Designing a minibinder against a Prauserella DUF1684 protein

The target was a DUF1684 domain-containing protein from Prauserella, and the sequence used may be just one domain of it. The site combined a helix near the N-terminus with strands and loops from later in the chain, offering hydrophobic side chains, exposed backbone and several arginines.

Target sequence: MTTTTTIDSAFAGEWTGWHEARERELRDDYGWLSLTGLYWLDERARTFEGIPGAWSATPRAARVTAAGDEGLVVEDRLLDGTTQLSVREAGSALFATAGDLRLELLRRDGRYGLRVRDPRSPARRAFSGVPVFGPDPAWVVGARFVLYSPPHVVPAATAQPGLRRRQEIVGELRFDHEGTEYSLAATAGRGSALTVSFSDATSGSGTAAWRTLSVPRPRASRAVLDFNRAQNPPSAFTPYATCTRPPGGNVLPFAVEAGERAPR

Starting binder, 85 residues: MEYTREEVERIIDEVEELTDEKLDKLSDILIEEAKNDSDRKLVRIAYIFEVYGKEVFVEIFLRYAEEDGFNLEKFERAVEKVKKL

A model of the two together, with the target as the first chain:
Amino acid sequence: MTTTTTIDSAFAGEWTGWHEARERELRDDYGWLSLTGLYWLDERARTFEGIPGAWSATPRAARVTAAGDEGLVVEDRLLDGTTQLSVREAGSALFATAGDLRLELLRRDGRYGLRVRDPRSPARRAFSGVPVFGPDPAWVVGARFVLYSPPHVVPAATAQPGLRRRQEIVGELRFDHEGTEYSLAATAGRGSALTVSFSDATSGSGTAAWRTLSVPRPRASRAVLDFNRAQNPPSAFTPYATCTRPPGGNVLPFAVEAGERAPR
Amino acid sequence: MEYTREEVERIIDEVEELTDEKLDKLSDILIEEAKNDSDRKLVRIAYIFEVYGKEVFVEIFLRYAEEDGFNLEKFERAVEKVKKL
């Protein structure tokens, strides 16, 4: 006898553990929901409401000037004067604090940005969890990984209008869905894992404009796409994210009714 | 061909006694020896183990063993192979 309406209890338990950890990460005091501002810097020094210091940048470095009584702590030292800071292209660093604020320097398309994290963010206070599809073992899909040597470097749009980035495609994941083979381009993820960003038939109609998977390190050419763990990109939660959009071919023509649904 | 609940539970007992290393090998065998669409459930169980671990592997095996097209004989032979390792 096969039950068609009941999710297996151990499977649901492991997936729920993943989902709860995901929601804890999103609720972090200084996570994606804590973002309250993103300011692109140029050579003209500027001040920003609620943020100490006068901020400017050239292509080479960002600069900040503050008096000691403004309370800006840069790399564990109270700033009284001027300092320079840099990060590599596409990089970011949490380099400074001011009271409960965490200040992040990022570099995108040759420009320096100041991004502000505040645990009192309205978005964080309003967060009530992420809607999800019910987990289904059928959405654990085997794939074959094809390594690109060297990686393919392609231009990519981002969540910020007018901001472009470069993506390194390290390979592709090929899998079958209902008798048809599909392919998704992959980028390097955390550690040895891969990241896959994709849209599908649910995108923009119940799910975010795109979603991402973290794919465990392939065993030779063998990989697993667990669509039950598809996540909303940071840009689904905040207007201050700079995440890249999916590679152009990463569009699935069928509905992936698994993983996270659009945030409320 | 249907199996009795007792027969399926006996197979599960054997799988539950396997070390994680032998379960990993079992997964490799199921994937490598899959030859047709009827082997698809065996392959899915192996992929589920890679993500969700032994307890989920066993649970999904029990469900699939009750469904048409599950290849218990091929699964049993794979278990026999890993027990000898």

All structures and effects below came from a structural model and, however plausible, remain unverified by experiment.

At the start, binder helix 3 lay across the target's Val140, Gly142 and Val224. Helix 4 met the target around Ser9, Ala10 and Phe11, while helix 2 faced its Arg219 and Arg222. Mutations always refer to the binder, and each variant was made from and compared with the parent, the best design at that point.

1. V51A was predicted to bind better. In helix 3, Val51 had rested against the target's Val224 and Asp226, whereas alanine only grazed Val140, Val224 and Arg229. The smaller side chain may have eased crowding or avoided covering the charged aspartate. This variant became the parent.

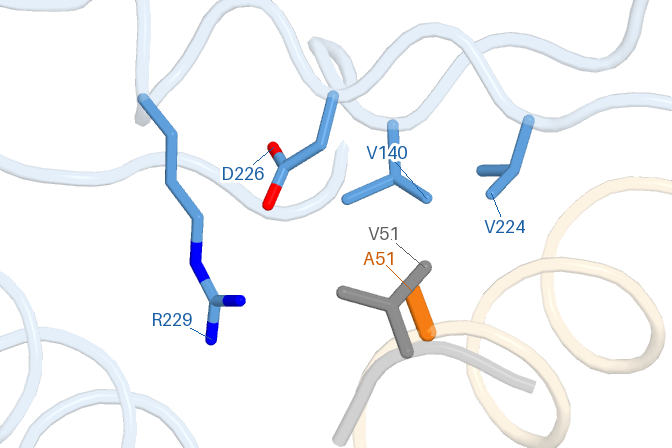
V51A near target Val140, Val224, Asp226 and Arg229, with the old side chain in gray, the new one in orange and target residues in blue. Here and below, any dashes link polar atoms that lie close in one sampled model; some don't hold up in repeat predictions, and the text doesn't count them.

2. L18F+S27I+L72E was predicted to bind more tightly. Ser27 in helix 2 had made no lasting contact, but isoleucine leaned on the target's Arg222, whose long aliphatic stem can suit a hydrophobic neighbor. Loop position 18 and position 72 in helix 5 had no consistent target partner before or after. Binder Tyr47 gained a hydrogen bond to Arg222, while some salt bridges from helix 2 disappeared. Ile27 was a plausible contributor, though it was not tested alone. All three mutations were carried forward.

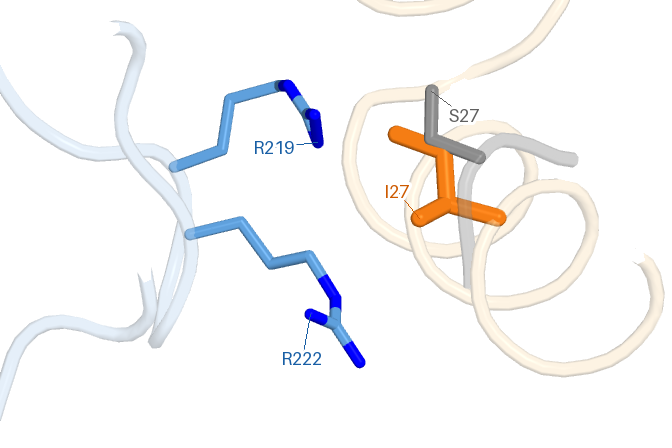
S27I beside target Arg219 and Arg222, with the old binder overlaid on the new pose.

3. With E50M, the binder was predicted to bind better again. Glu50 in helix 3 had touched the target's Val224 and formed a salt bridge with Arg219. Methionine gave up the charge pairing and lay against Arg219, Arg222 and Val224, while the backbones of binder Phe18 and Asp24 gained hydrogen bonds to Arg219 and Arg222, respectively. Flexible nonpolar coverage seemed to be worth more here than an exposed salt bridge. Met50 joined the parent.

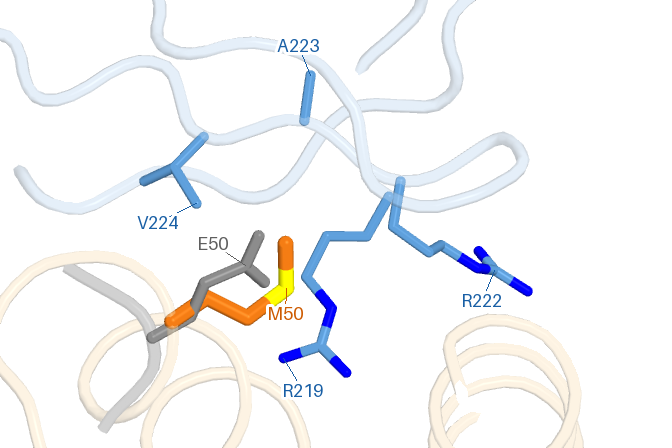
E50M among target Arg219, Arg222, Ala223 and Val224.

4. E59K was predicted to bind more weakly. From helix 4, Glu59 had hydrogen-bonded to the target's Ser9 and to the backbone of Ala10 and Phe11. Lysine touched Asp8 and Ala10 but made none of those bonds. A carboxylate can accept hydrogen bonds from backbone NH groups at the start of a helix and lysine cannot, which probably explained the loss. The parent kept Glu59.

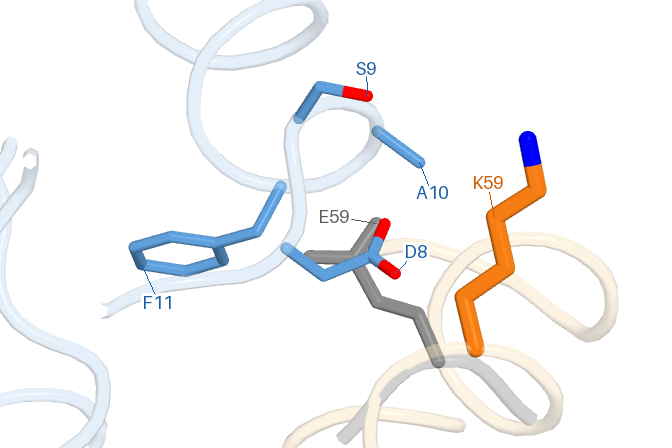
E59K next to target Asp8, Ser9, Ala10 and Phe11.

5. The combination R10K+I27A+M50E was predicted to bind worse and was dropped. Binder position 10, in helix 1, stayed clear of the target. Ala27 scarcely reached the target's Arg222, and Glu50 formed a salt bridge with that arginine in place of methionine's broader contact. The result agreed with variant 3 in favoring nonpolar cover here, though the cost could not be divided among the mutations.

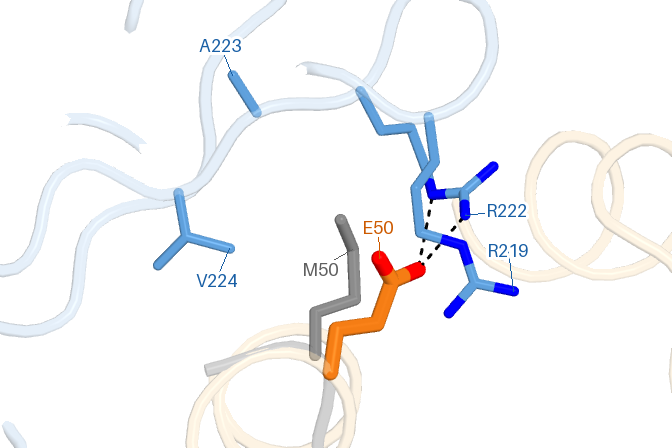
M50E with target Arg219, Arg222, Ala223 and Val224.

6. Y52L left predicted binding about the same. Tyr52 in helix 3 had contacted the target's Phe11, Glu14, Asp226 and Arg229, with a hydrogen bond to Asp226. Leucine held on to Phe11 alone, and binder Ile60 also settled against that ring. Hydrophobic contact with Phe11 may therefore have mattered more than the polar extras. With no clear gain, Tyr52 stayed.

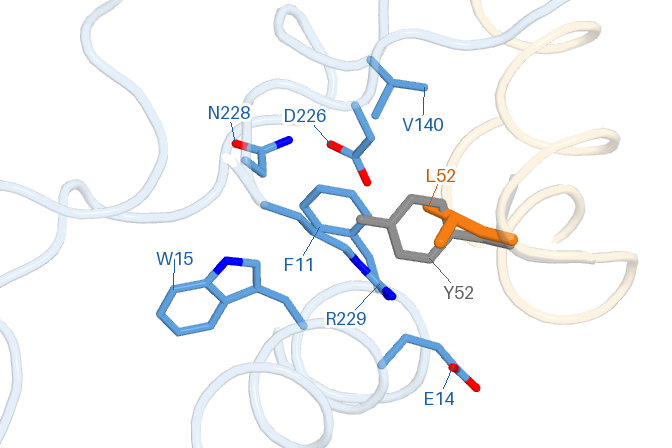
Y52L and its target surroundings, including Phe11, Glu14, Asp226 and Arg229.

7. R63Q made no real difference to predicted binding. In the parent, Arg63 of helix 4 only brushed the target's Ser9 and Pro137, and glutamine found no regular partner. This edge position apparently contributed little, and the parent was unchanged.

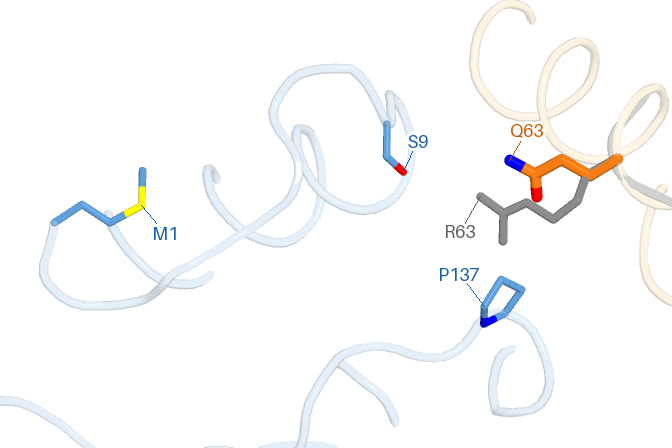
R63Q near target Ser9 and Pro137.

8. D24G was predicted to bind about as well as the parent. Asp24 in helix 2 had touched the target's Ala220, hydrogen-bonded to Ser221 and formed a salt bridge with Arg222. Glycine preserved only the backbone hydrogen bond to Arg222. The side chain's interactions may have barely repaid the cost of taking a charged group out of water. The mutation was not adopted.

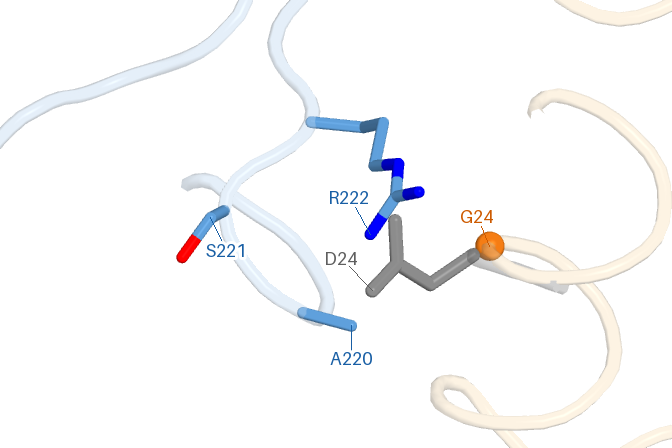
D24G facing target Ala220, Ser221 and Arg222.

9. D24Y+E55R+E59R was predicted to bind far more weakly. Tyr24 lay against the target's Arg219, Ala220 and Arg222 without aspartate's polar bonds. In helix 4, Arg55 lost the contact Glu55 had made with target Ala10, and Arg59 touched only Asp8. Losing the Glu59 hydrogen bonds probably hurt, as in variant 4. Tyrosine's bulk may have added to the damage, since binder Phe18, Asp20 and Leu23 all lost contacts with Arg219. None of the mutations was kept.

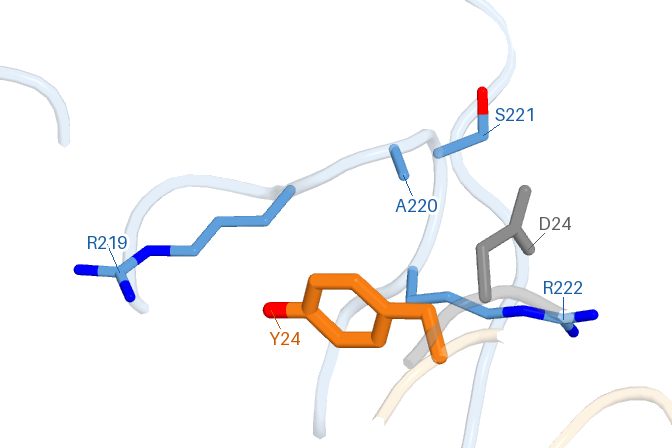
D24Y alongside target Arg219, Ala220, Ser221 and Arg222.

10. Y47R+I48L+A51G, all in helix 3, was predicted to bind much worse. In the parent, Tyr47 covered the target's Gly142, Arg222 and Val224, Ile48 met Val140, and Ala51 met Val224. The variant could not be placed reliably, so its contacts were unknown. Putting a positive charge near Arg222 and a helix-weakening glycine in the center were both plausible problems. The parent stood.

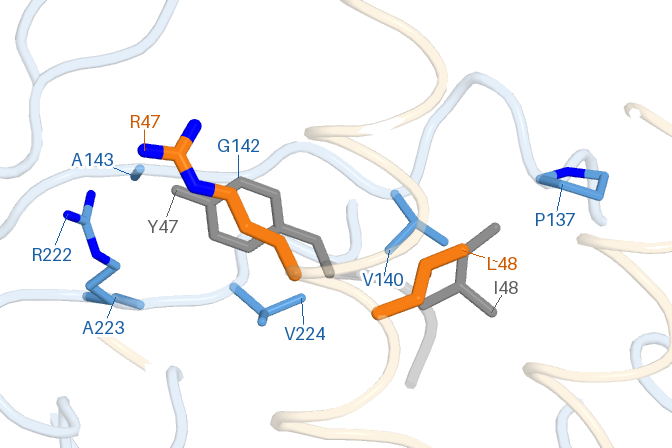
Y47R and I48L in the region of target Val140, Gly142, Arg222 and Val224.

11. Y47E on its own was predicted to bind far worse. Glutamate still touched the target's Gly142 and hydrogen-bonded to its backbone, but the tyrosine's contacts with Arg222 and Val224 were gone. Binder Phe18 and Leu23 also let go of Arg219, and new backbone-directed hydrogen bonds from binder Arg44 did not compensate. Glycine leaves room on a surface for a flat ring, so Tyr47 probably filled a space that glutamate could not. Tyrosine was retained.

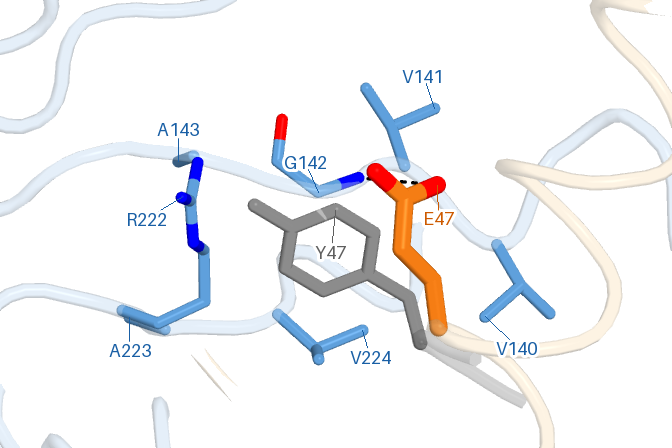
Y47E over target Gly142, Arg222 and Val224, with neighboring residues.

12. For L23E+M50Y+E55L, the prediction was weaker binding. In helix 2, Glu23 replaced leucine's nonpolar contact with the target's Arg219 by a salt bridge. Tyr50 kept methionine's partners and added a hydrogen bond to the Arg222 backbone, while Leu55 made only slight contact with target Ala10. Binder Phe18 lost its hydrogen bond to Arg219, and Tyr52 lost touch with Arg229. The contacts did not single out a cause, and the set was discarded.

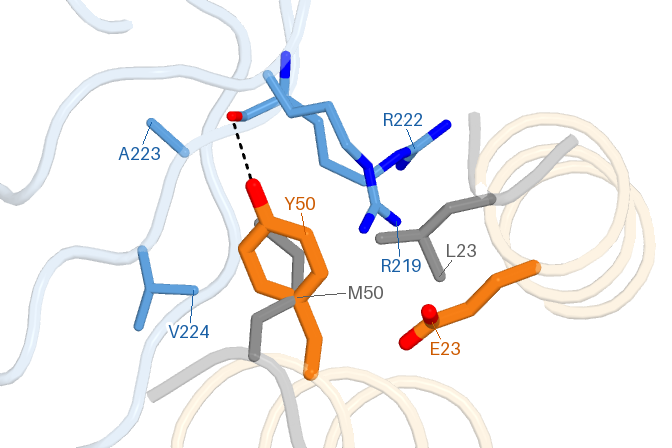
M50Y and L23E around target Arg219, Arg222, Ala223 and Val224.

13. Y47N+M50G+Y64R was predicted to bind much more weakly and was set aside. No trustworthy binding mode emerged. Tyr64 in helix 4 had only skimmed the target's Pro137, whereas Tyr47 and Met50 had together covered Arg222 and Val224. Shrinking both probably stripped the center of the interface, in keeping with variant 11.

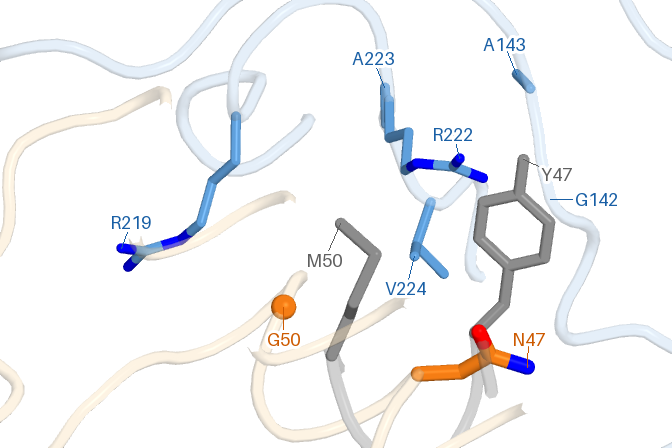
Y47N and M50G near target Gly142, Arg219, Arg222 and Val224.

14. E59M was predicted to bind worse. Methionine touched the target's Ala10 but lost the hydrogen bonds to Ser9 and the Ala10 and Phe11 backbone. Because a neutral residue suffered as lysine had, the missing carboxylate was a better explanation than added positive charge alone. Glu59 remained.

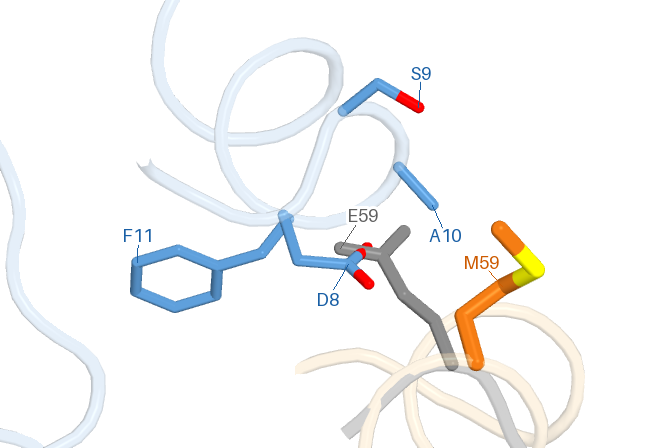
E59M beside target Asp8, Ser9, Ala10 and Phe11.

15. The Y52W variant was predicted to bind more weakly. Tryptophan kept all of tyrosine's partners, including the hydrogen bond to the target's Asp226, and also reached Trp15. Elsewhere, binder Glu55 came away from target Ala10. The contacts gave no clear reason for the decline, though with leucine tolerated, the larger ring may have been an awkward fit. It was not carried forward.

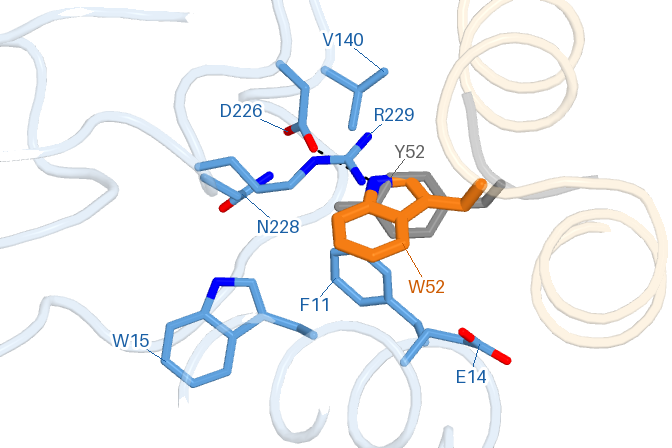
Y52W among target Phe11, Glu14, Trp15, Asp226 and Arg229.

16. I48F+E55K+I60L was predicted to bind worse than the parent. Phe48 extended beyond the target's Val140 to Phe11 and Pro137. In helix 4, Lys55 left target Ala10 and just grazed Glu14, while Leu60 met Ile7 instead of lightly touching Phe11 and Pro137. Binder Glu59 lost its hydrogen bond to Ser9, suggesting that helix 4 had shifted, but no one mutation could be blamed. The parent was kept.

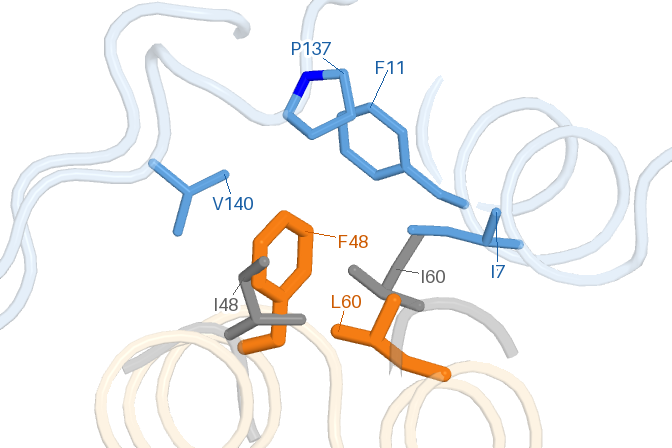
I48F and I60L with target Ile7, Phe11, Pro137 and Val140.

17. D28E was predicted to bind essentially as before. Asp28 in helix 2 had formed a salt bridge with the target's Arg222, which the longer glutamate hardly reached. Binder Asp24 gained a salt bridge to target Arg144 and lost its backbone bond to Arg222. These peripheral interactions seemed interchangeable, and Asp28 stayed.

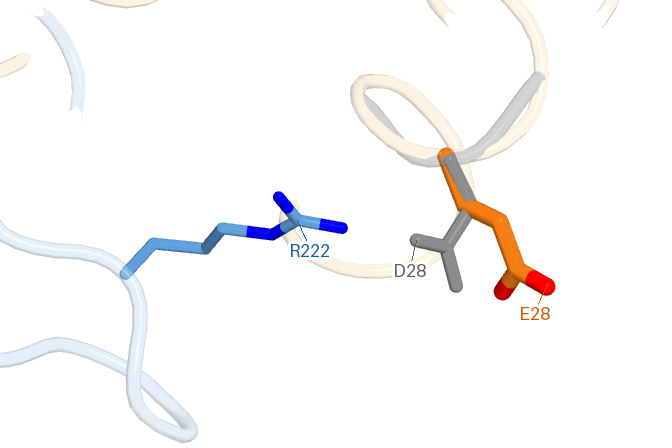
D28E next to target Arg222.

The best design overall was variant 3, carrying L18F+S27I+E50M+V51A+L72E. It was predicted to bind far better than the starting binder, with a confidently modelled interface.

Final sequence: MEYTREEVERIIDEVEEFTDEKLDKLIDILIEEAKNDSDRKLVRIAYIFMAYGKEVFVEIFLRYAEEDGFNEEKFERAVEKVKKL

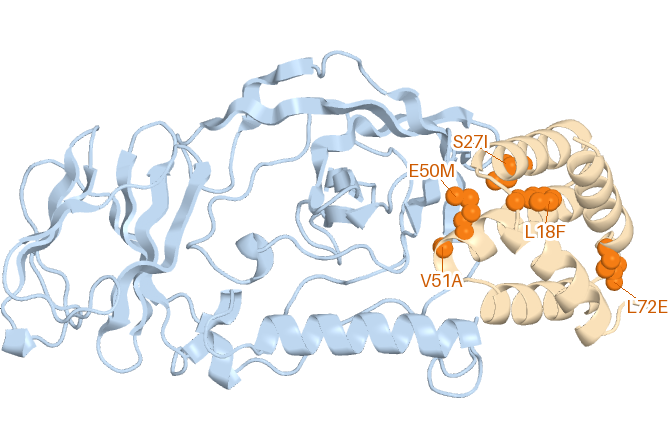
The whole final complex, with the target in pale blue, the binder in pale orange and side chains that differ from the start as orange spheres.

Taken together, the predictions favored a largely nonpolar center on binder helix 3: an aromatic Tyr47 over the target's Gly142, Arg222 and Val224, a flexible Met50 along Arg219, Arg222 and Val224, and a small Ala51 against Val224. Ile48 and Ile27 supplied further hydrophobic contact with target Val140 and Arg222, respectively, though neither was tested alone. Binder position 52 accepted tyrosine or leucine against target Phe11. The clearest polar requirement was the binder's Glu59, hydrogen-bonded to target Ser9 and the backbone of Ala10 and Phe11. Binder positions 24, 28 and 63 each tolerated the single substitution tried there.

The predictions argued against replacing Tyr47 with a charged or small polar residue, giving up the carboxylate at 59, or using the bulkier valine at 51 or tryptophan at 52. They also gave little reason to trade nonpolar contact with the target's arginines for salt bridges.